Client: The target is a carrier domain-containing protein from Saccharothrix, or possibly one domain of it: MSSAKAVVGSILTGEFRIRPEDMKPGATLADLNIDSLTVVELIEAVGQELGVRISEHEVTQWHTIPDLVATVEAKLAQRSAEPGR

The starting nanobody is: QVQLQESGGGLVQPGGSLRLSCSASGSISRIYTMGWYRQALGKQRELVANIDDDGDAYYIDSVKGRFTISRDNAKNMVYLQMNSLKPEDTAVYFCNAFVFLADDRGTAILYWGQGTQVTVSS

Computed backbone of the complex, before any changes:
């Protein structure tokens, strides 16, 4: 099972080249120099990898990485709870 | 709807202390992260401290050892004890909270308070 935490971490360190040592507990995306435009790119990449839609108003530069992971987990749970018709 | 309200700001001399409080009310299922931010005149808003629902706290370097963040999960309150205040700490202080709403959809939104002024001046 690919966890939201693992996917988010992989995208941050890989595609966005954030150093693992800079990903301190409690740091916000803004603290990692991820501005509002980069947040849009980040949620697009995460959404594409996990098959969920994350809108611009759900994640801001003031989120911590755990906040982002929690948002993604909620989206995954929502997707699994909506059976197809 | 969720509302955050700060209190405890004021005028204090250098070296003094203040304790800020923030309450969250409304349709709340759970609050994940709560935090304090500040914005000095002419500057951008910056993180001061935050604390997760397990009580793990994070501080920026300029306030470590002087400020303590804490929370009361039963009351949906977050506090900032500010000791050894300096003129450089003068700012409007805002609380925020990452809130999972009490709804059927698992909605989570980052809410902000309206701010409380802290002025450190002789």
């Amino acid at each position: 099972m690919s966890s939201a935490k693992a996917v988010v971490g992989s995208i941050l360190t890989g595609e966005f080249r954030i150093r693992p040592e800079d990903m301190k507990p409690g740091a916000t995306l803004a603290d990692l120099n991820i501005d509002s435009l980069t947040v849009v790119e980040l949620i697009e990449a995460v959404g594409q990898e996990l098959g969920v839609r994350i809108s611009e108003h759900e994640v801001t530069q003031w989120h911590t990485i755990p906040d982002l992971v929690a948002t993604v987990e909620a989206k995954l749970a929502q997707r699994s709870a909506e059976p197809g018709r | 709807q969720v509302q955050l309200q700060e209190s405890g700001g004021g005028l204090v001399q250098p070296g003094g202390s203040l304790r800020l409080s923030c309450s969250a009310s409304g349709s709340i299922s759970r609050i994940y992260t709560m935090g304090w931010y500040r914005q000095a005149l002419g500057k951008q808003r910056e993180l001061v401290a935050n604390i997760d629902d397990d009580g793990d706290a994070y501080y920026i370097d300029s306030v470590k050892g002087r400020f303590t963040i804490s929370r009361d999960n039963a009351k949906n309150m977050v506090y900032l004890q500010m000791n050894s205040l300096k003129p450089e700490d003068t700012a409007v202080y805002f609380c925020n909270a990452f809130v999972f709403l009490a709804d059927d959809r698992g909605t989570a939104i980052l809410y902000w308070g309206q701010g409380t002024q802290v002025t450190v001046s002789s």

Which site are we discussing?

Consultant: A target surface combining helical residues, including His57, Glu58, Asp67, Ala70 and Ala74, with loop residues such as Gly26, Trp62 and His63. The starting nanobody has no reliable placement on the target. All structures and binding changes here are computed, and none is confirmed by measurement. Numbering is sequential along each chain, with no antibody scheme applied.

Client: The first candidate has aspartate in place of the binder's Tyr32, in CDR1. How does it fare?

Consultant: It is a poorer predicted binder. An aromatic ring gives way to a short acid, but neither version docks convincingly, so contacts cannot explain the result.

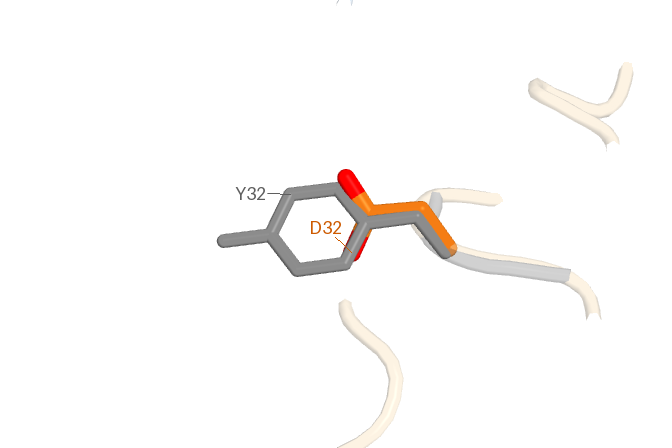
Aspartate replacing Tyr32, with the old binder laid onto the new pose: old side chains are gray, new ones orange and target residues blue, though none is near enough to draw here. The close-ups each come from a single predicted structure, whose polar contacts are dashed; the description keeps to bonds found in a majority of the models.

Client: And alanine in place of Leu110, in CDR3?

Consultant: Predicted affinity falls. Alanine offers less hydrophobic surface, but the pose is again uncertain before and after. The starting sequence remains the current lead.

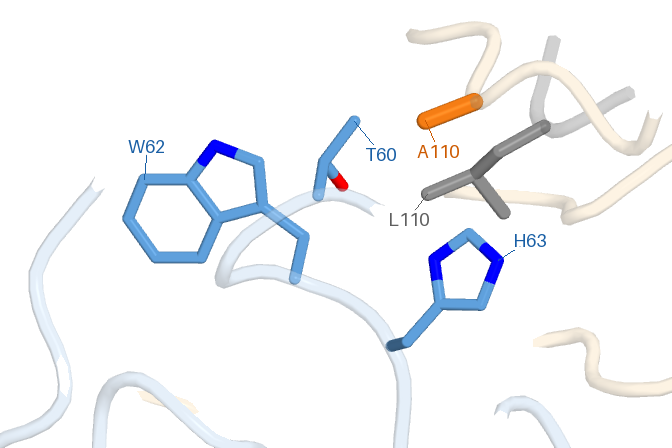
Alanine replacing Leu110, with target Thr60, Trp62 and His63.

Client: What about glutamine in place of Tyr32, with proline in place of CDR3's Arg105?

Consultant: Predicted affinity rises sharply, and a definite pose emerges. Gln32 hydrogen-bonds to the target's Asp67 and Pro66 backbone, while Pro105 brushes target Gln78. The amide suits those polar partners, and proline may stiffen the loop, though their contributions cannot be separated. Both mutations enter the current lead.

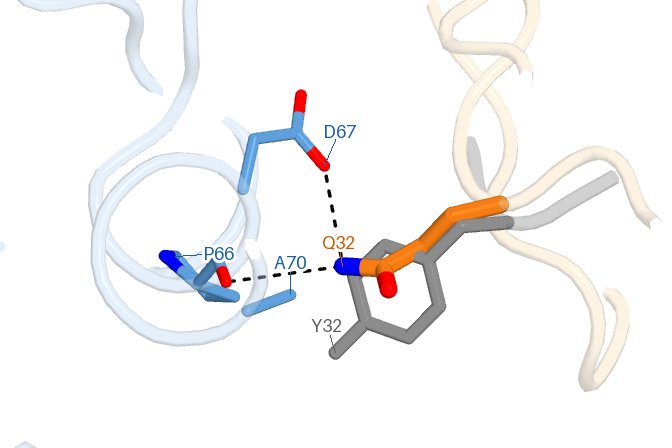
Glutamine replacing Tyr32, with target Pro66, Asp67 and Ala70.

Client: Suppose serine goes in place of both Thr33 in CDR1 and Ile109 in CDR3?

Consultant: That is predicted to be severely damaging. In the current lead, Thr33 hydrogen-bonds to target Asp67, and Ile109 rests against target His57 and Glu58. The candidate no longer docks reliably. Serine keeps threonine's hydroxyl but little of isoleucine's bulk, so lost packing is a plausible cause.

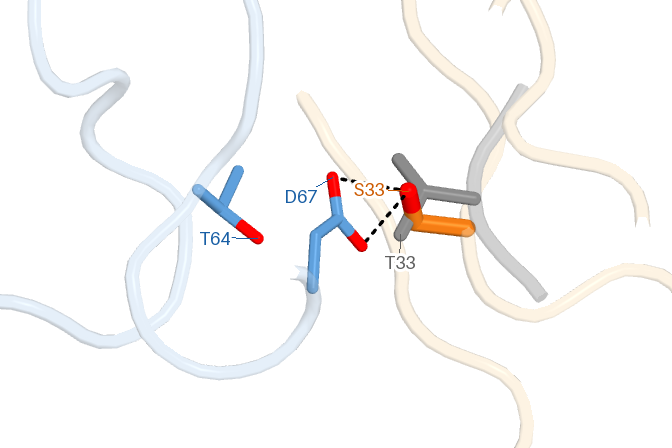
Serine replacing Thr33, with target Thr64 and Asp67.

Client: How about glutamate in place of Gly106 and phenylalanine in place of Leu110, both in CDR3?

Consultant: The pair is computed to be very unfavorable, leaving the pose uncertain. Gly106 normally skims target Ala74, Lys75 and Gln78, while Leu110 lies against target Trp62 and His63. Both positions grow, and this candidate cannot tell us which is responsible.

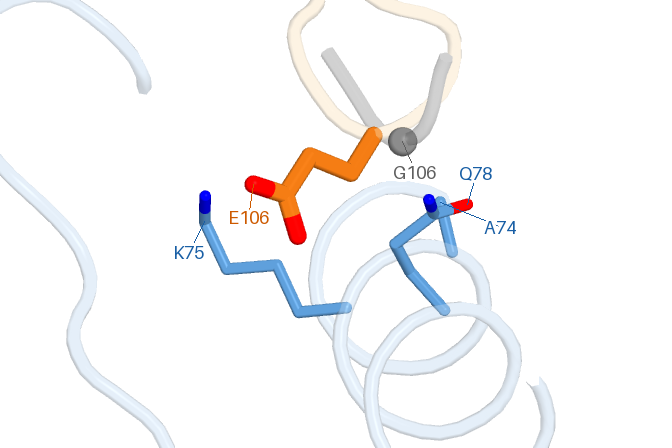
Glutamate replacing Gly106, with target Ala74, Lys75 and Gln78.

Client: What does glutamine in place of Asn50, in CDR2, do?

Consultant: It makes a poorer predicted binder. Asn50 sits against target Gly26 and hydrogen-bonds to its backbone; glutamine only grazes Gly26 and Thr64. The longer side chain probably misplaces the amide. Binder Tyr58 also loses its packing on target Ala27, although binder Thr107 gains a hydrogen bond to target Glu58.

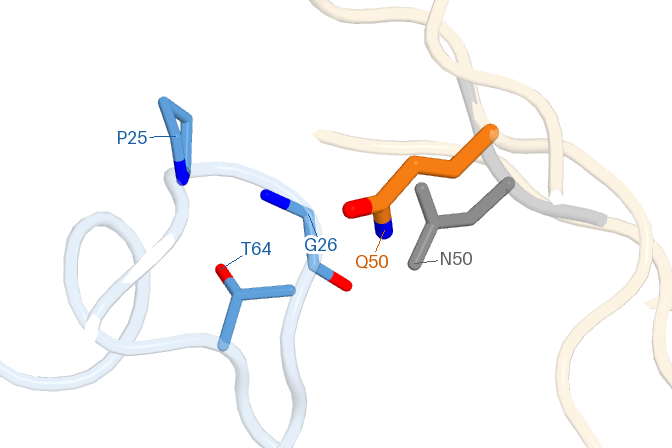
Glutamine replacing Asn50, with target Pro25, Gly26 and Thr64.

Client: And leucine in place of Phe98, in CDR3?

Consultant: This is a much better predicted binder and becomes the current lead. Leucine meets the same target residues as phenylalanine, His63 and Asp67. Framework Tyr37 gains packing against target Thr28, while binder Gln32 gives up its hydrogen bonds to Pro66 and Asp67. The smaller side chain may let the surfaces settle together more comfortably.

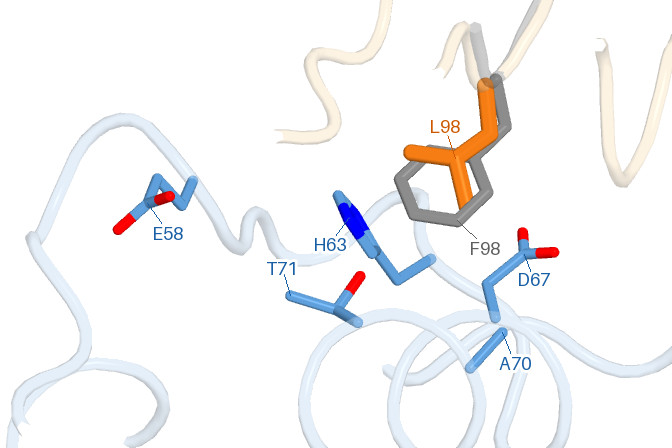
Leucine replacing Phe98, with target Glu58, His63, Asp67, Ala70 and Thr71.

Client: What happens with methionine in place of Gln32 and threonine in place of Ile109?

Consultant: Predicted affinity falls steeply. Gln32 nestles against target Ala70, whereas methionine only brushes Ala70 and Asp67. Thr109 loses isoleucine's hold on target His57 and Glu58, though binder Thr107 now leans on Glu58. Either loosened contact could account for the fall.

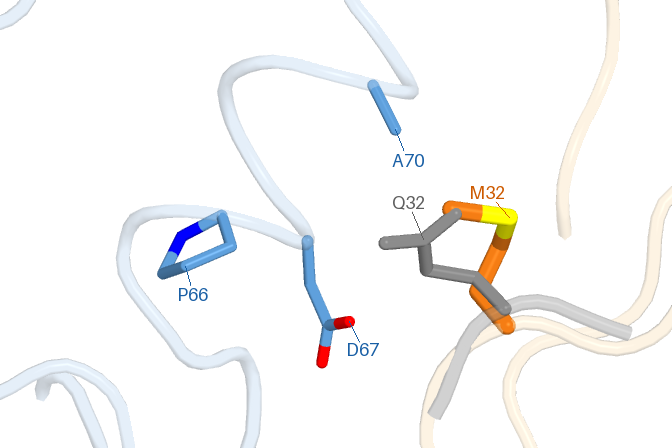
Methionine replacing Gln32, with target Pro66, Asp67 and Ala70.

Client: And methionine in place of Leu98, with valine in place of Ile109?

Consultant: Together they are computed to be strongly unfavorable. Met98 still covers target His63 and Asp67, but Val109 makes no lasting contact with the target. Valine is only one carbon smaller than isoleucine, suggesting that reach matters here, although methionine may share the blame.

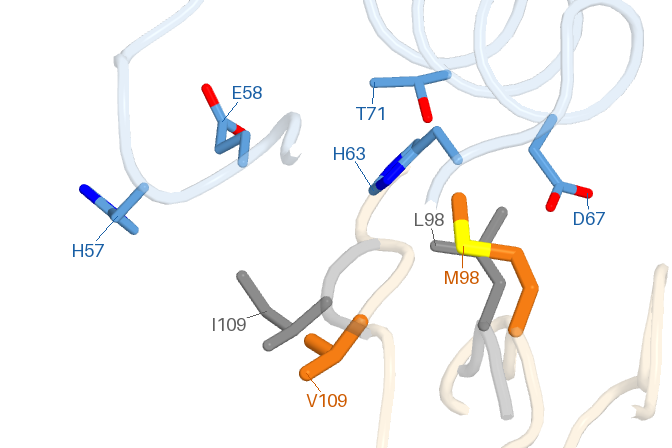
Methionine replacing Leu98 and valine replacing Ile109, with target His57, Glu58, His63, Asp67 and Thr71.

Client: What about aspartate in place of Asn96, at the start of CDR3, and isoleucine in place of Leu110?

Consultant: That gives a far poorer predicted binder. Asp96 loses asparagine's light touch on target Trp62, while Ile110 still meets Trp62 and His63. Binder Tyr37 and Asn50 stop packing against target Thr28 and Gly26, respectively. The new charge or the altered branching may shift the fit.

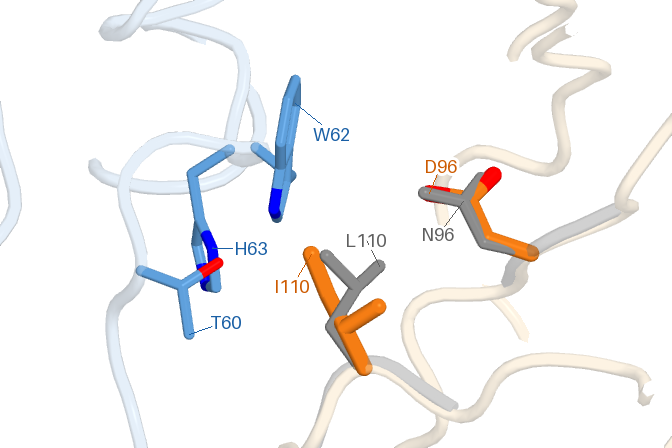
Isoleucine replacing Leu110 and aspartate replacing Asn96, with target Thr60, Trp62 and His63.

Client: Suppose serine goes in place of Thr33, with glycine in place of Ile109?

Consultant: The combination is predicted to be highly damaging. Ser33 keeps the hydrogen bond to target Asp67, but glycine has no side chain to reach His57 and Glu58, making it the likelier cause. Binder Tyr37 also loses packing on target Trp62, and binder Asn50 lets go of target Gly26, which framework Leu47 now meets.

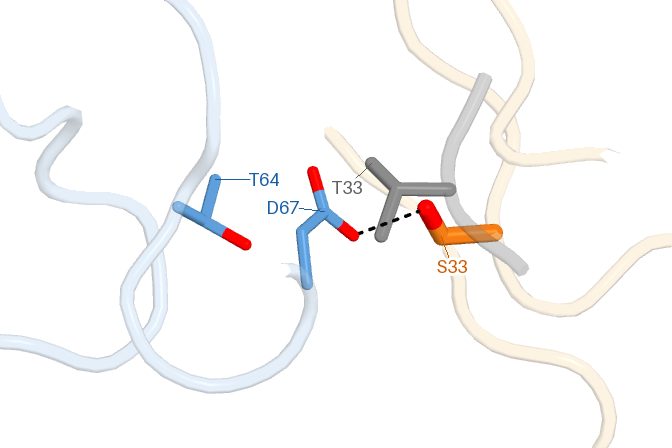
Serine replacing Thr33, with target Thr64 and Asp67.

Client: How does asparagine in place of Thr107, in CDR3, compare?

Consultant: Predicted affinity falls a long way. Threonine lightly touches target Glu58 and Lys75, and asparagine grazes only Glu58. So small a difference hardly explains the loss; threonine's branched side chain may help shape the loop.

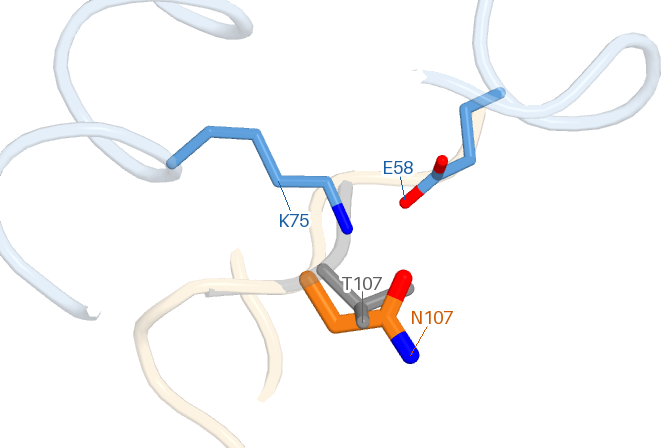
Asparagine replacing Thr107, with target Glu58 and Lys75.

Client: And asparagine in place of Gln32, with leucine in place of Gly106?

Consultant: This is a much poorer predicted binder, without a dependable pose. The shorter amide might fall short of target Ala70. Leucine might crowd the spot where glycine skims target Glu58, Ala74, Lys75 and Gln78.

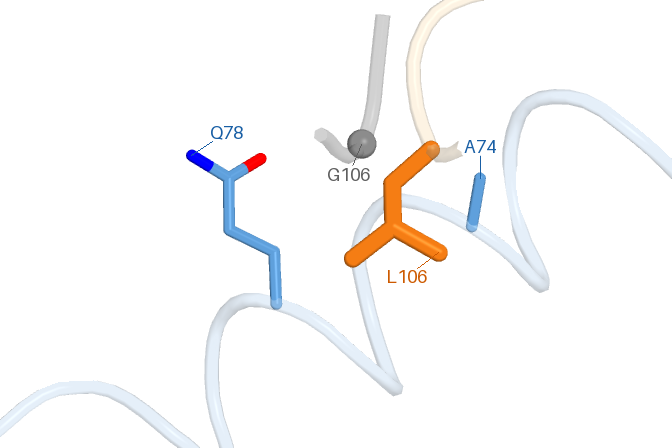
Leucine replacing Gly106, with target Ala74 and Gln78.

Client: What about isoleucine in place of Asn50 and serine in place of Gly106?

Consultant: They are computed to be very unfavorable, and the docking becomes uncertain. Isoleucine's side chain cannot make asparagine's hydrogen bond to the target's Gly26 backbone. Serine is small, but even it restricts the backbone more than glycine does. Either could matter.

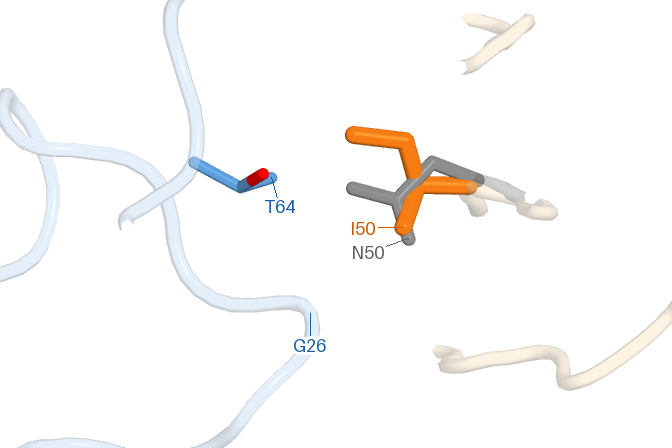
Isoleucine replacing Asn50, with the variant laid onto the earlier pose, beside target Gly26 and Thr64.

Client: And tryptophan in place of Leu98, with alanine in place of Leu110?

Consultant: Predicted affinity falls heavily, and no convincing pose remains. Tryptophan may overfill leucine's space against target His63 and Asp67, while alanine probably leaves a gap beside Trp62 and His63.

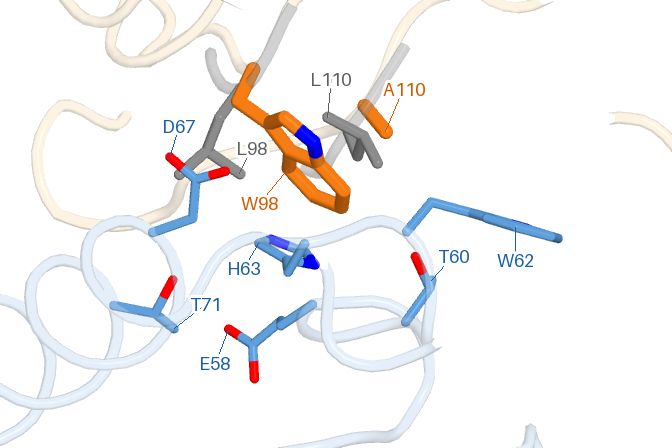
Tryptophan replacing Leu98 and alanine replacing Leu110, with target Glu58, Thr60, Trp62, His63, Asp67 and Thr71.

Client: Suppose we have phenylalanine in place of Leu98 and aspartate in place of Thr107?

Consultant: That is predicted to be very damaging. Phe98 still meets target His63 and Asp67, but it undoes an earlier gain. Asp107 brings a negative charge close to target Glu58, where repulsion is likely, and binder Ile109 loses its packing against that glutamate.

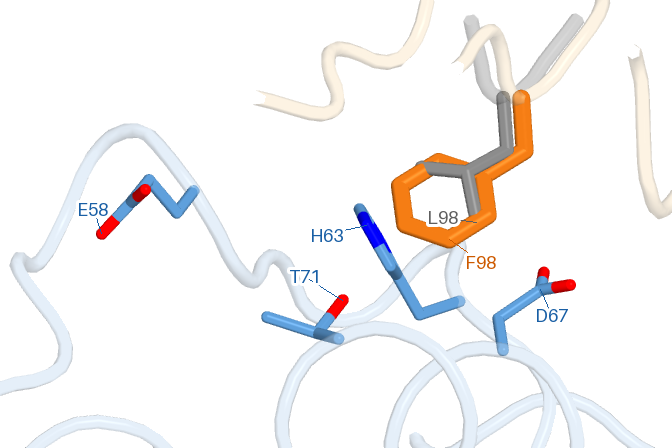
Phenylalanine replacing Leu98, with target Glu58, His63, Asp67 and Thr71.

Client: How about threonine in place of Leu98 and aspartate in place of Gly106?

Consultant: The result is a far poorer predicted binder with no settled placement. Threonine may be too short and polar to cover target His63 and Asp67. Aspartate adds bulk and charge where glycine approaches target Glu58, so both are suspects.

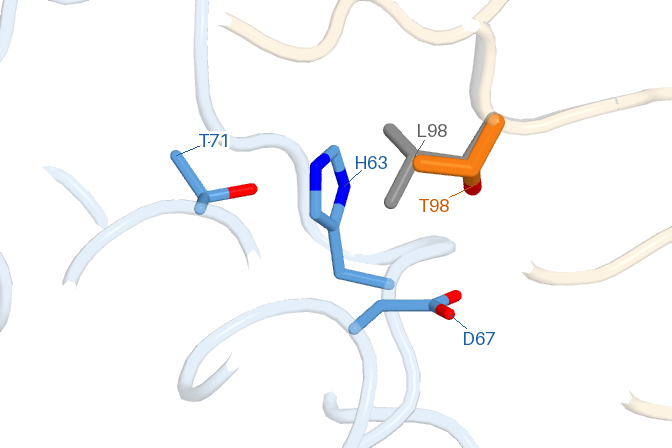
Threonine replacing Leu98, with the variant laid onto the earlier pose, beside target His63, Asp67 and Thr71.

Client: And leucine in place of CDR3's Phe100, with phenylalanine in place of Leu110?

Consultant: This pair is predicted to be advantageous, and both join the current lead. Phe110 keeps leucine's contacts with target Trp62 and His63 and extends to Asp67. Leu100 only grazes target Ala74, whereas phenylalanine lies against both Ala70 and Ala74. Binder Leu47 and Thr107 gain packing on target Gly26 and Glu58, respectively, while binder Tyr37 leaves Thr28 and Asn50 leaves Gly26.

A broad ring beside the target's aromatic residues plausibly helps, though neither mutation is isolated. The result also casts suspicion on Glu106 in the earlier candidate carrying Phe110.

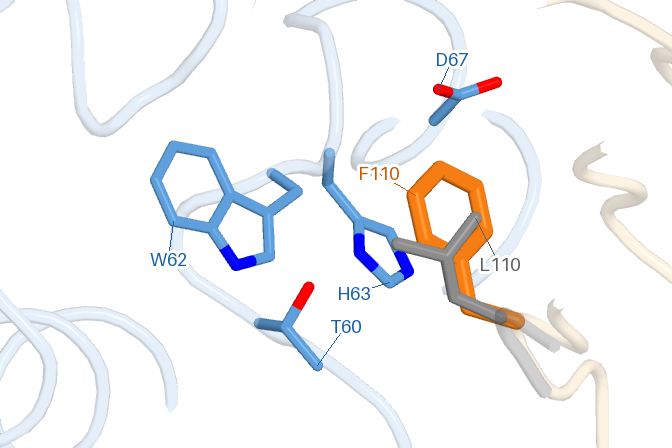
Phenylalanine replacing Leu110, with target Thr60, Trp62, His63 and Asp67.

Client: In that setting, what about phenylalanine in place of Leu98?

Consultant: It is computed to be strongly unfavorable. Leu98 fits against target Asp67, whereas phenylalanine leaves the whole pose in doubt. With Phe110 also reaching Asp67, there may be too little room for another ring.

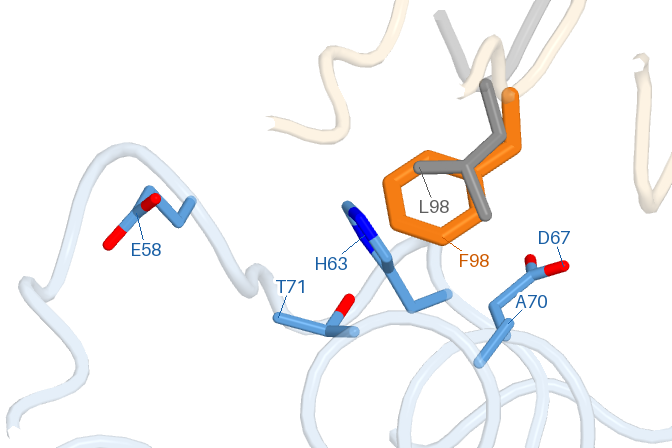
Phenylalanine replacing Leu98, with target Glu58, His63, Asp67, Ala70 and Thr71.

Client: Which design is best overall?

Consultant: The current lead, carrying Gln32, Leu98, Leu100, Pro105 and Phe110. It is a far better predicted binder than the start, with a confidently modelled interface. Its sequence is: QVQLQESGGGLVQPGGSLRLSCSASGSISRIQTMGWYRQALGKQRELVANIDDDGDAYYIDSVKGRFTISRDNAKNMVYLQMNSLKPEDTAVYFCNALVLLADDPGTAIFYWGQGTQVTVSS

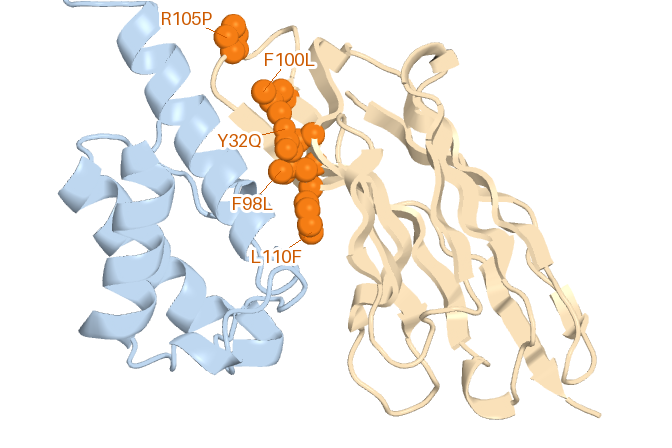
The final complex, with the target pale blue, the binder pale orange and side chains differing from the start as orange spheres.

Client: So what does this target want from a binder?

Consultant: The predictions favor closely fitted packing around the target's Trp62, His63 and Asp67. On the binder, that means medium-sized leucine at 98, the best-supported choice, and phenylalanine at 110, in company with Leu100. Framework Gln44, Arg45 and Trp112 surround target Trp62, and framework Tyr37 hydrogen-bonds to its backbone.

Around that core, the models favor binder Thr33 offering a hydroxyl to target Asp67, Gln32 against Ala70, and Leu47 and Tyr58 against Gly26. Binder Ile109 supplies the reach to target His57 and Glu58, with Thr107 also resting on Glu58. Pro105 stays too, though it is never assessed alone.

The predictions disfavor an aromatic ring at 98, lengthening Asn50, and replacing Thr107, whether with an amide or with an acid beside target Glu58. Every candidate that shrinks Ile109 or gives Gly106 a side chain is also a much poorer predicted binder, but each carries a second mutation, so those two cautions are less certain.